Biochemist: The target is UPF0235 protein A2384_04735: MFDSLIAELAEKGIVRFFVRARPGAQRTEATEKMDDESIKISVAAPPEGGKANAALIKFLAKEFTVPAANVKIVSGKTARMKLVQIRLLGL

The starting design is a minibinder of 63 residues: MSEEELLAFALLFIRLMRRNREENKRYNEELRKRGLEPVEDYEPTPADEERFYREIKAEEEAQ

This is the structural model for those sequences.
Amino acid sequence: MFDSLIAELAEKGIVRFFVRARPGAQRTEATEKMDDESIKISVAAPPEGGKANAALIKFLAKEFTVPAANVKIVSGKTARMKLVQIRLLGL
Amino acid sequence: MSEEELLAFALLFIRLMRRNREENKRYNEELRKRGLEPVEDYEPTPADEERFYREIKAEEEAQ
């Protein structure tokens, strides 16, 4: 589900995409690539207190094989629709 | 990121939020049944577009 984004990250060193977060799930997983190119991700963390955001960042860091510090929610920290940025390195 | 690219992301953000509102309402009902706080879900405004633009720009400058 992330293969094209991982390829873009490897090619360009940076990728940006929209995530539709579903907090309060039993497990954290990417469940659907939407027809508008956003990715639906269920998150095994409650929505409040930034816990879902932290779990999302950890999940994406693992999937893209980057440090967690290289994954940022650049907009929509309090919204379900989030703009995520991932950098390969500090390039 | 160019100013044009920043604006395009902000506009796309607004459009995606509008498109997903009905599903968000159902999801918030499920959270409420479980005793969890609902996720904020509101009709985006032109002020939200400007806010999203500023947030994206600030993150670019923090790099």
């Amino acid at each position: 589900m992330f293969d094209s984004l991982i390829a873009e990250l490897a090619e360009k060193g940076i990728v940006r995409f929209f995530v539709r977060a579903r907090p309060g799930a039993q497990r954290t997983e990417a469940t659907e690539k939407m027809d508008d190119e956003s990715i639906k991700i269920s998150v095994a963390a409650p929505p409040e207190g930034g816990k879902a955001n932290a779990a999302l960042i950890k999940f994406l860091a693992k999937e893209f094989t980057v440090p967690a510090a290289n994954v940022k929610i650049v907009s929509g920290k309090t919204a379900r629709m989030k703009l995520v940025q991932i950098r390969l390195l500090g390039l | 990121m160019s100013e044009e690219e920043l604006l395009a992301f902000a506009l796309l953000f607004i459009r995606l939020m509008r498109r997903n509102r009905e599903e968000n309402k159902r999801y918030n009902e499920e959270l409420r049944k479980r005793g969890l706080e609902p996720v904020e879900d509101y009709e985006p405004t032109p002020a939200d577009e400007e806010r999203f633009y500023r947030e994206i720009k600030a993150e670019e400058e923090a790099q």

How does it sit on the target?

Structural biologist: It has two helices joined by a loop, but the prediction cannot place it on the target with any confidence. All structures here are computed, and each effect reflects how a prediction rates the interface, with nothing measured.

Biochemist: What happens with E55M/Q63L, in the binder's second helix and at its tail?

Structural biologist: Neither original residue has a reliable partner, and the mutant ranks about level with the start. It too lacks a settled position, so the added hydrophobic side chains seem to find no anchor. The starting design remains the template, the design on which we build.

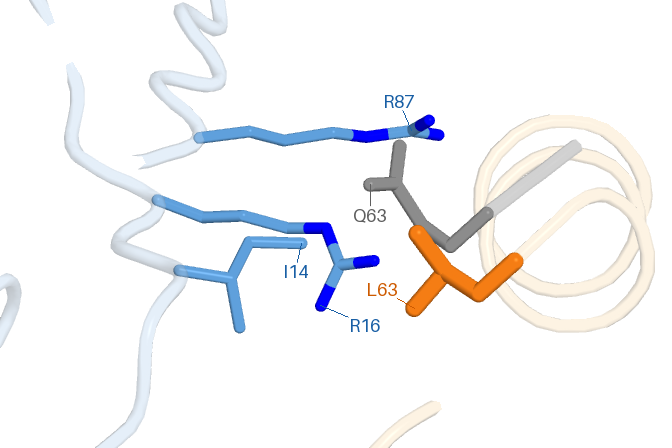
Q63L near target I14, R16 and R87, with the old binder laid onto the new pose, the old side chain gray, the new one orange and target residues blue. These views use one predicted model apiece and draw its polar contacts as dashes; the text counts only contacts that most of the models share.

Biochemist: And L12Q/F13M, in the first helix?

Structural biologist: Again there are no dependable contacts beforehand. This mutant ranks higher and becomes the template. A pose emerges, with binder Q12 against target F18 and binder M13 among target F18, S75, M81, K82 and L83. Flexible methionine may fit this largely hydrophobic patch better than a rigid ring, though either swap could be responsible.

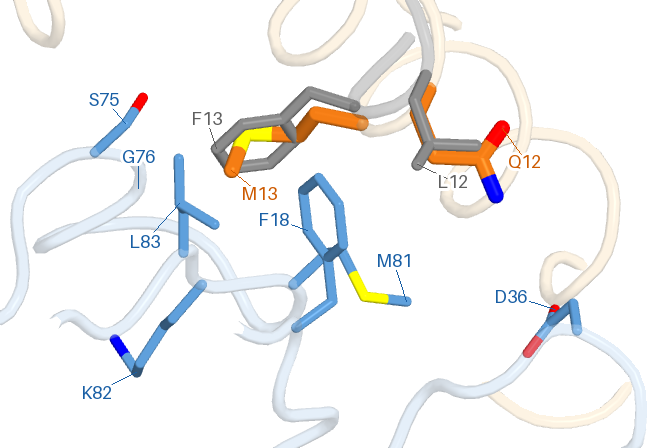
L12Q/F13M with target F18, S75, M81, K82 and L83.

Biochemist: What about F9A/M13S?

Structural biologist: Binder F9 rests on target R16, F18 and L83, beside the patch that M13 covers. The predicted loss is large, and the pose dissolves. Shrinking both side chains probably removes too much nonpolar surface from the target's strands.

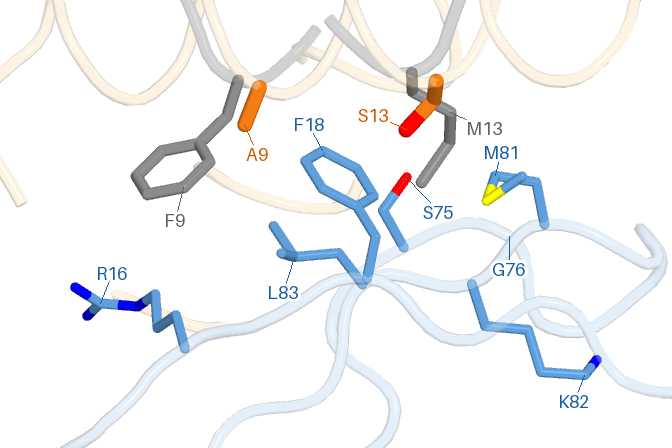
F9A/M13S with target R16, F18, M81 and L83.

Biochemist: How does E23A/L31G fare, farther along that helix?

Structural biologist: Binder E23 forms salt bridges with target R22 and K40, while L31 only grazes target P23 and G24. The mutant ranks lower and has no reliable placement. Losing the charge pairs could explain that, as could glycine loosening the helix.

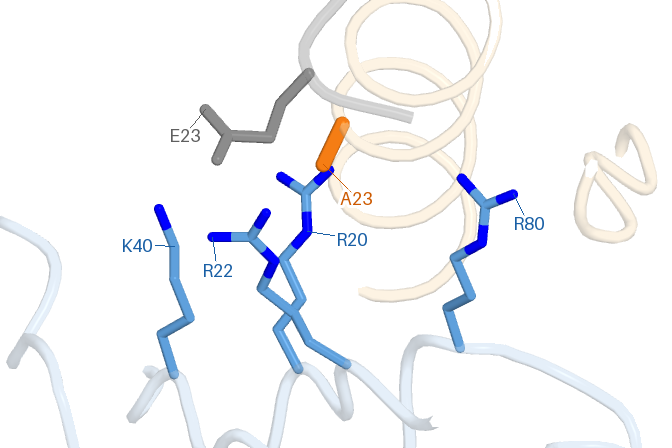
E23A laid onto the earlier design's pose, near target R20, R22, K40 and R80.

Biochemist: Take N28D/E59F, one swap in each helix.

Structural biologist: Binder N28 has no consistent partner, and E59 lies against target V74. The pair brings a predicted gain and is carried forward. D28 makes a salt bridge with target R80, and F59 spreads over target K72, V74 and Q85. Binder I56 also reaches V74, although binder N24, Y27 and V39 each give up an interaction with R80. Both the charge pairing and the ring's broader coverage plausibly help.

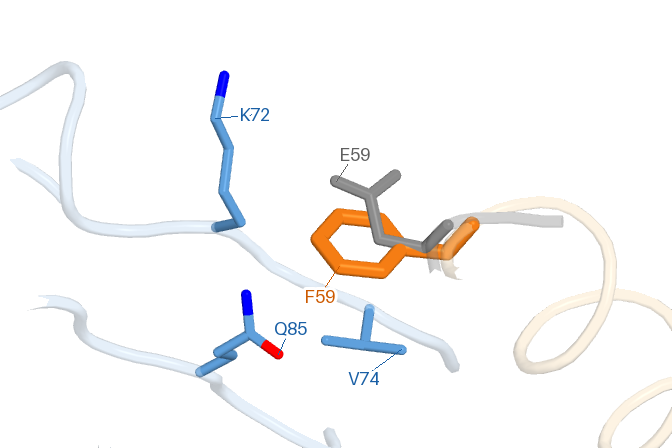
E59F with target K72, V74 and Q85.

Biochemist: What does N24Q/V39W do?

Structural biologist: Binder N24 leans on target R80. V39, in the binder's loop, touches target P47 and hydrogen bonds to R80 through its backbone. The ranking hardly moves, so the template stays. Q24 still meets R80, and tryptophan reaches much more of the target, including P23, A52 and K82. However, binder N20 and E23 lose their contacts with target R20, which may cancel any benefit.

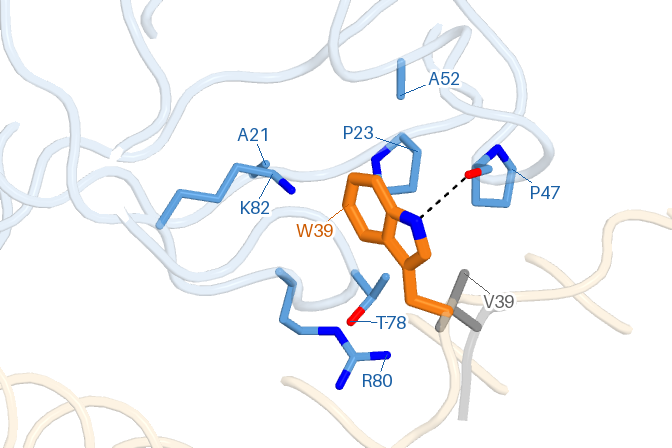
V39W with target P23, P47, A52, T78, R80 and K82.

Biochemist: And M13Q/R19E, in the first helix?

Structural biologist: Binder M13 sits in the patch around target F18 and M81, and R19 has a salt bridge to target D36. This ranks far lower, with no trustworthy pose. Glutamine puts a polar group on a greasy surface, and glutamate would face another acid. Either could do the damage.

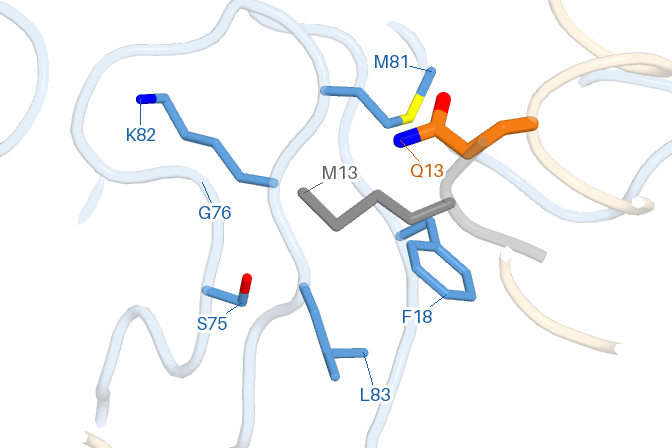
M13Q laid onto the earlier design's pose, near target F18, S75, M81 and L83.

Biochemist: What comes of E23D/F52I?

Structural biologist: Binder E23 now pairs with target R20, R22 and K40, but lies near the target's like-charged E32. F52, in the second helix, just brushes target S75. The result is essentially a tie, and neither swap is kept. D23 retains the salt bridges and I52 still brushes S75. A few contacts elsewhere slip, apparently at little cost.

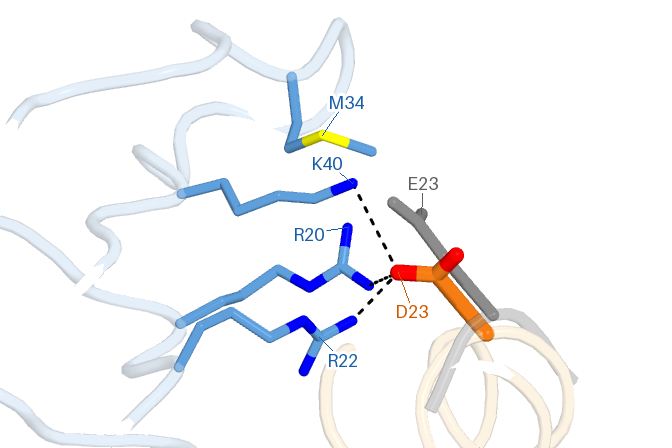
E23D with target R20, R22, M34 and K40.

Biochemist: How about E23Y/F59I?

Structural biologist: Binder E23 holds those salt bridges, and F59 covers target K72, V74 and Q85. A large predicted loss follows, and the binder's placement becomes uncertain. Tyrosine lacks the charge to match the basic cluster, while isoleucine may cover less of the strands, but I cannot separate the two effects.

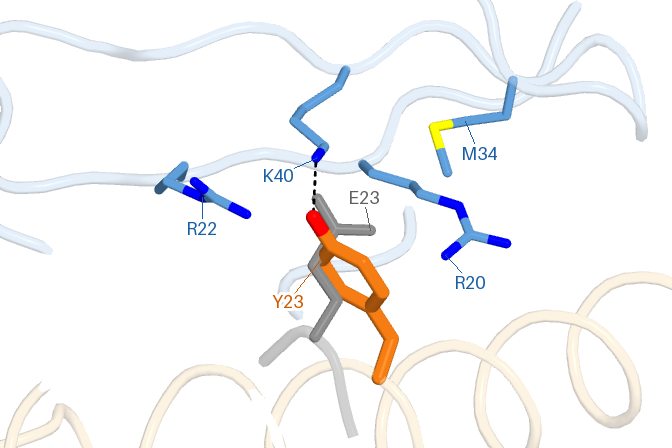
E23Y with target R20, R22, M34 and K40.

Biochemist: And E23D alone?

Structural biologist: Starting from the same glutamate contacts, the ranking is about unchanged, and the template keeps E23. Aspartate reaches target R20, R22 and K40 too, and avoids E32. Taken with the alanine and tyrosine mutants, that suggests charge matters more than length here.

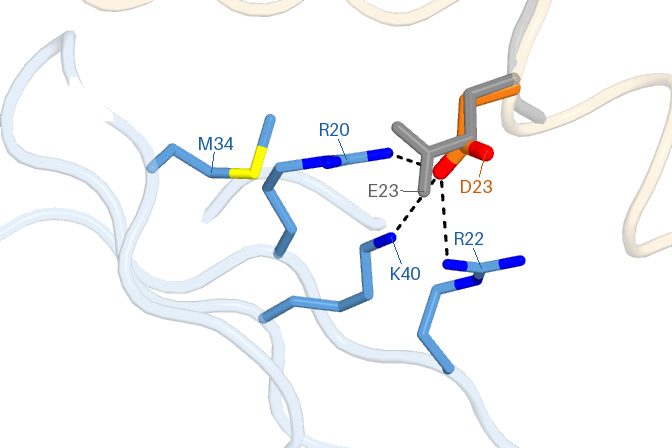
E23D alone, beside target R20, R22, M34 and K40.

Biochemist: What happens with Y27F/R51Y/I56T?

Structural biologist: Binder Y27 lies on target R22 and hydrogen bonds to the backbone of R22 and P23. In the second helix, R51 skims target T78, and I56 contacts target V74, S75 and L83. The mutant ranks far lower and loses its defined pose. The missing tyrosine hydroxyl and the smaller, more polar threonine are both suspects, and R51Y cannot be excluded.

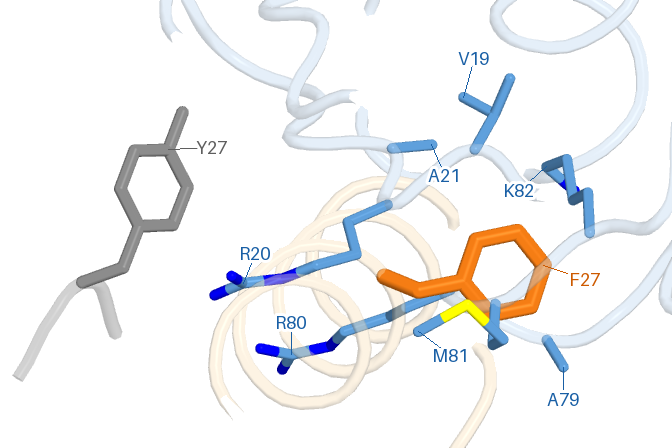
Y27F laid onto the earlier design's pose, near target R20, A21, R80 and M81.

Biochemist: Consider V39M/D41N, both in the binder's loop.

Structural biologist: V39 meets target P47 and bonds through its backbone to target R80, which D41 hardly reaches. This ranks higher and is the new template. M39 nestles against target P23, P47 and T78, while N41 stays peripheral. Binder E40 takes over the backbone bonding to R80 and touches target A79, though binder R19 loses its salt bridge. The loop may simply seat better, since extra contact alone was not enough in the tryptophan mutant.

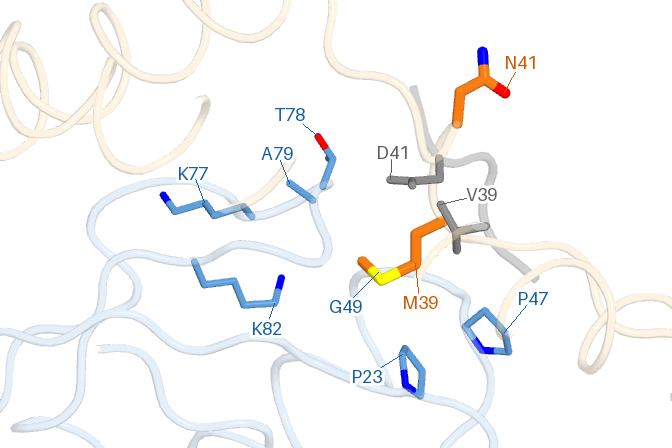
V39M/D41N with target P23, P47, T78 and A79.

Biochemist: What about L16M/N24D/E43N?

Structural biologist: In the first helix, L16 touches target F18, D36 and M81, and N24 hydrogen bonds to target R22 while resting on R80. Loop residue E43 has no regular partner. There is a predicted gain, so all three swaps join the template. M16 adds target S38, D24 forms salt bridges with target R20 and R22, and N43 stays free. An acid among arginines is an attractive explanation, but methionine's reach may also count.

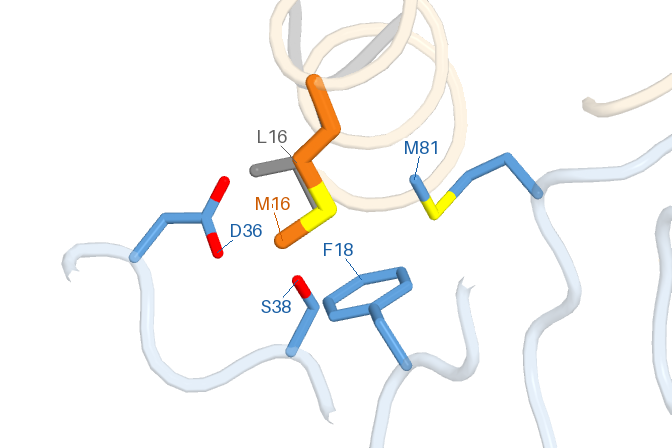
L16M with target F18, D36, S38 and M81.

Biochemist: And N20Q, between those two helix positions?

Structural biologist: Binder N20 lies against target R20. The mutant ranks higher and is adopted. Q20 keeps that contact and extends to target M34, while the backbone of binder M16 gains a hydrogen bond to R20. Binder D24 loses its bridge to R20, and E23 its packing against target R22. This swap earns the credit alone, probably because its extra methylene brings M34 within reach.

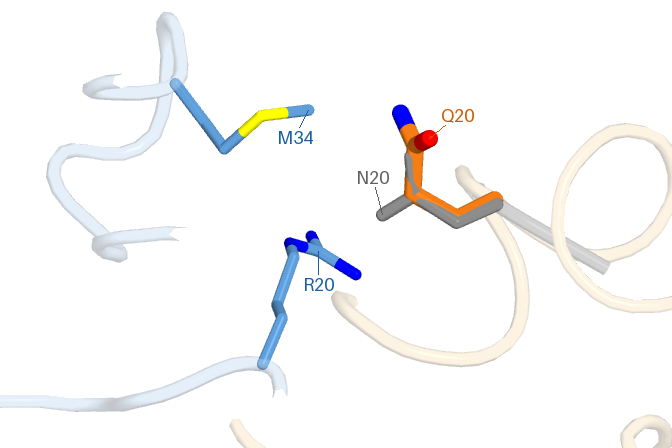
N20Q with target R20 and M34.

Biochemist: What does F52I do by itself on this template?

Structural biologist: Binder F52 now lies over target G76 and A79, with its backbone hydrogen bonded to target S75. The predicted loss is large. Isoleucine merely grazes S75, and other contacts go, including binder Q20 with target M34. The same swap is tolerated alongside E23D when the ring has little to touch, so its cost seems to depend on how closely this helix is seated.

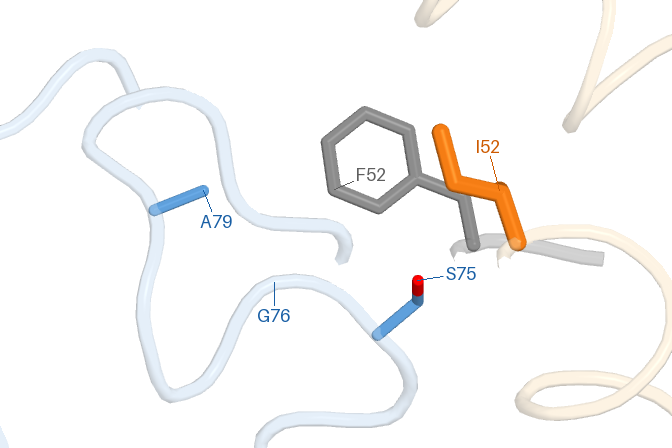
F52I with target S75, G76 and A79.

Biochemist: How does M17Y/E55Y compare?

Structural biologist: Binder M17 touches target M81, and E55 hydrogen bonds to target S75 and the backbone of G76. It ranks far lower than the template, without a credible pose. The rings may be too bulky for these sites, and tyrosine is unlikely to reproduce glutamate's hydrogen bonds.

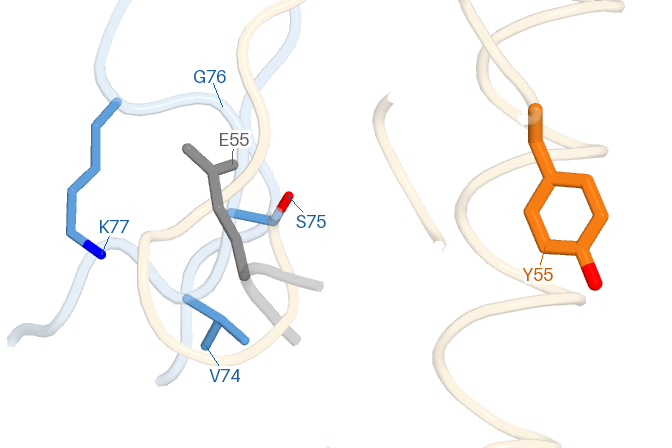
E55Y laid onto the earlier design's pose, near target V74, S75, G76 and K77.

Biochemist: And P38E/F59H?

Structural biologist: P38, in the binder's loop, lightly touches target P47 and R80, and F59 covers target K72, V74 and Q85. The outcome is a large predicted loss. E38 finds no stable partner, yet H59 keeps the same neighbors and adds a hydrogen bond to Q85. Binder Q20 leaves target M34, but the contacts hardly explain so big a drop. Proline's stiffness or phenylalanine's hydrophobicity may be missed.

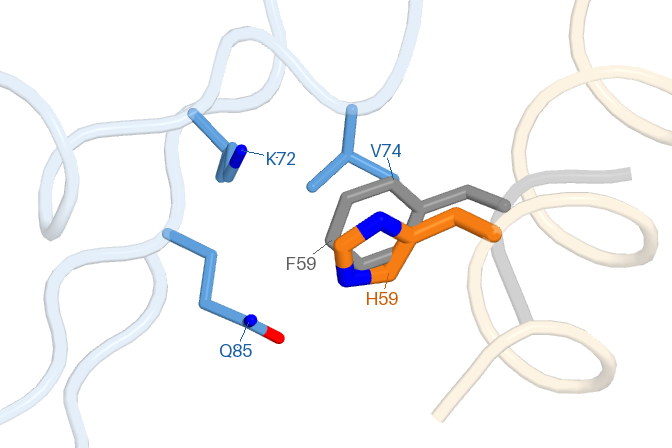
F59H with target K72, V74 and Q85.

Biochemist: What about A8K/F59E?

Structural biologist: Binder A8, in the first helix, has no lasting contact, and F59 sits as before. This one ranks lower. K8 stays unengaged, while E59 touches target V74 and forms a salt bridge with target K72. An exposed charge pair seems a poor substitute for the ring, although lysine could contribute to the loss.

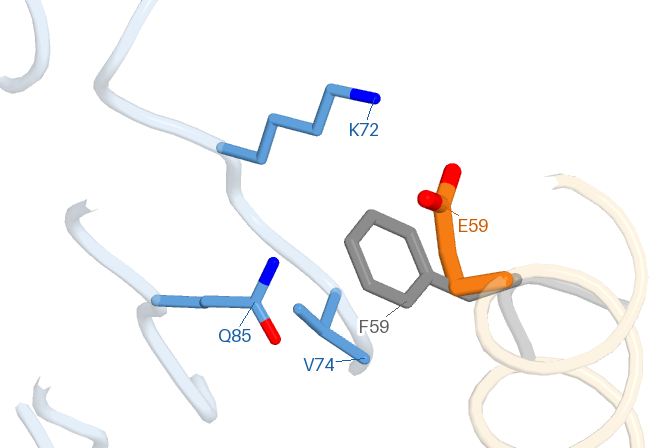
F59E with target K72, V74 and Q85.

Biochemist: And F9L/E40D?

Structural biologist: Binder F9 rests on target F18 and L83. E40 contacts target T78 and A79, hydrogen bonding to T78 and, through its backbone, to target R80. The mutant ranks higher and becomes the template. D40 gives up T78 but adds a salt bridge to R80 while keeping the backbone bond. L9 only skims its old partners, and binder M13 regains target L83. The shorter acid may suit R80 better, or leucine may leave M13 room to settle.

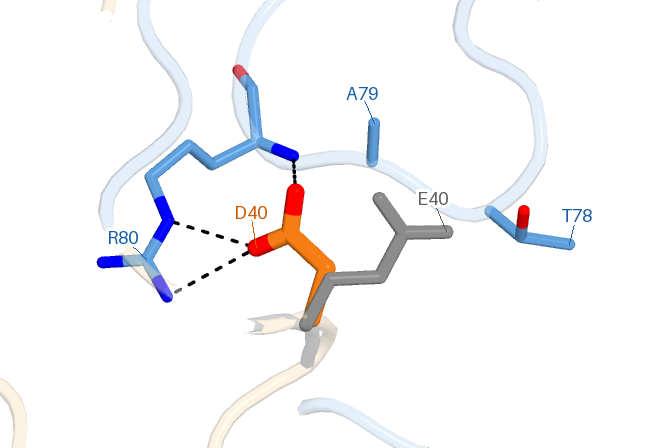
E40D with target T78, A79 and R80.

Biochemist: Which design is best overall?

Structural biologist: That one, which ranks far higher than the start and has a confidently predicted interface. It carries F9L/L12Q/F13M/L16M/N20Q/N24D/N28D/V39M/E40D/D41N/E43N/E59F.

Its sequence is: MSEEELLALALQMIRMMRRQREEDKRYDEELRKRGLEPMDNYNPTPADEERFYREIKAFEEAQ

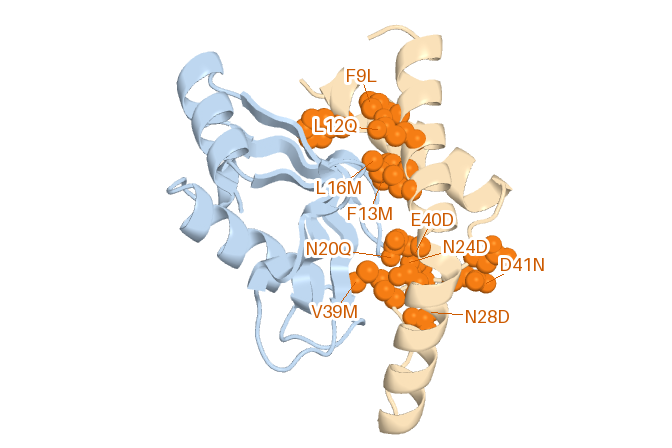
The whole final complex, with the target pale blue, the binder pale orange and side chains that differ from the start as orange spheres.

Biochemist: So what does this target want from a binder?

Structural biologist: The predictions favor hydrophobic cover for its strands and acids for its arginines. On the binder's first helix, that means methionines at 13, 16 and 17 over the patch around target F18 and M81, and glutamine at 20 reaching target M34. Binder D24 pairs with target R22, and Y27 bonds to the nearby backbone. Binder D28 and loop residue D40 engage target R80, while M39 lies against target P47.

On the second helix, they favor F52 over target G76 and A79, E55 bonding to target S75, and I56 and F59 around target V74. Only Q20 and F52 have their benefit isolated by single swaps, so the rest is less certain.

They disfavor small or polar residues at binder position 13, removing the acid at 23, tyrosines at 17 and 55 together, and replacing either second-helix phenylalanine once it is seated. An added hydrogen bond or salt bridge should not be expected to repay the loss of a well-placed hydrophobic ring.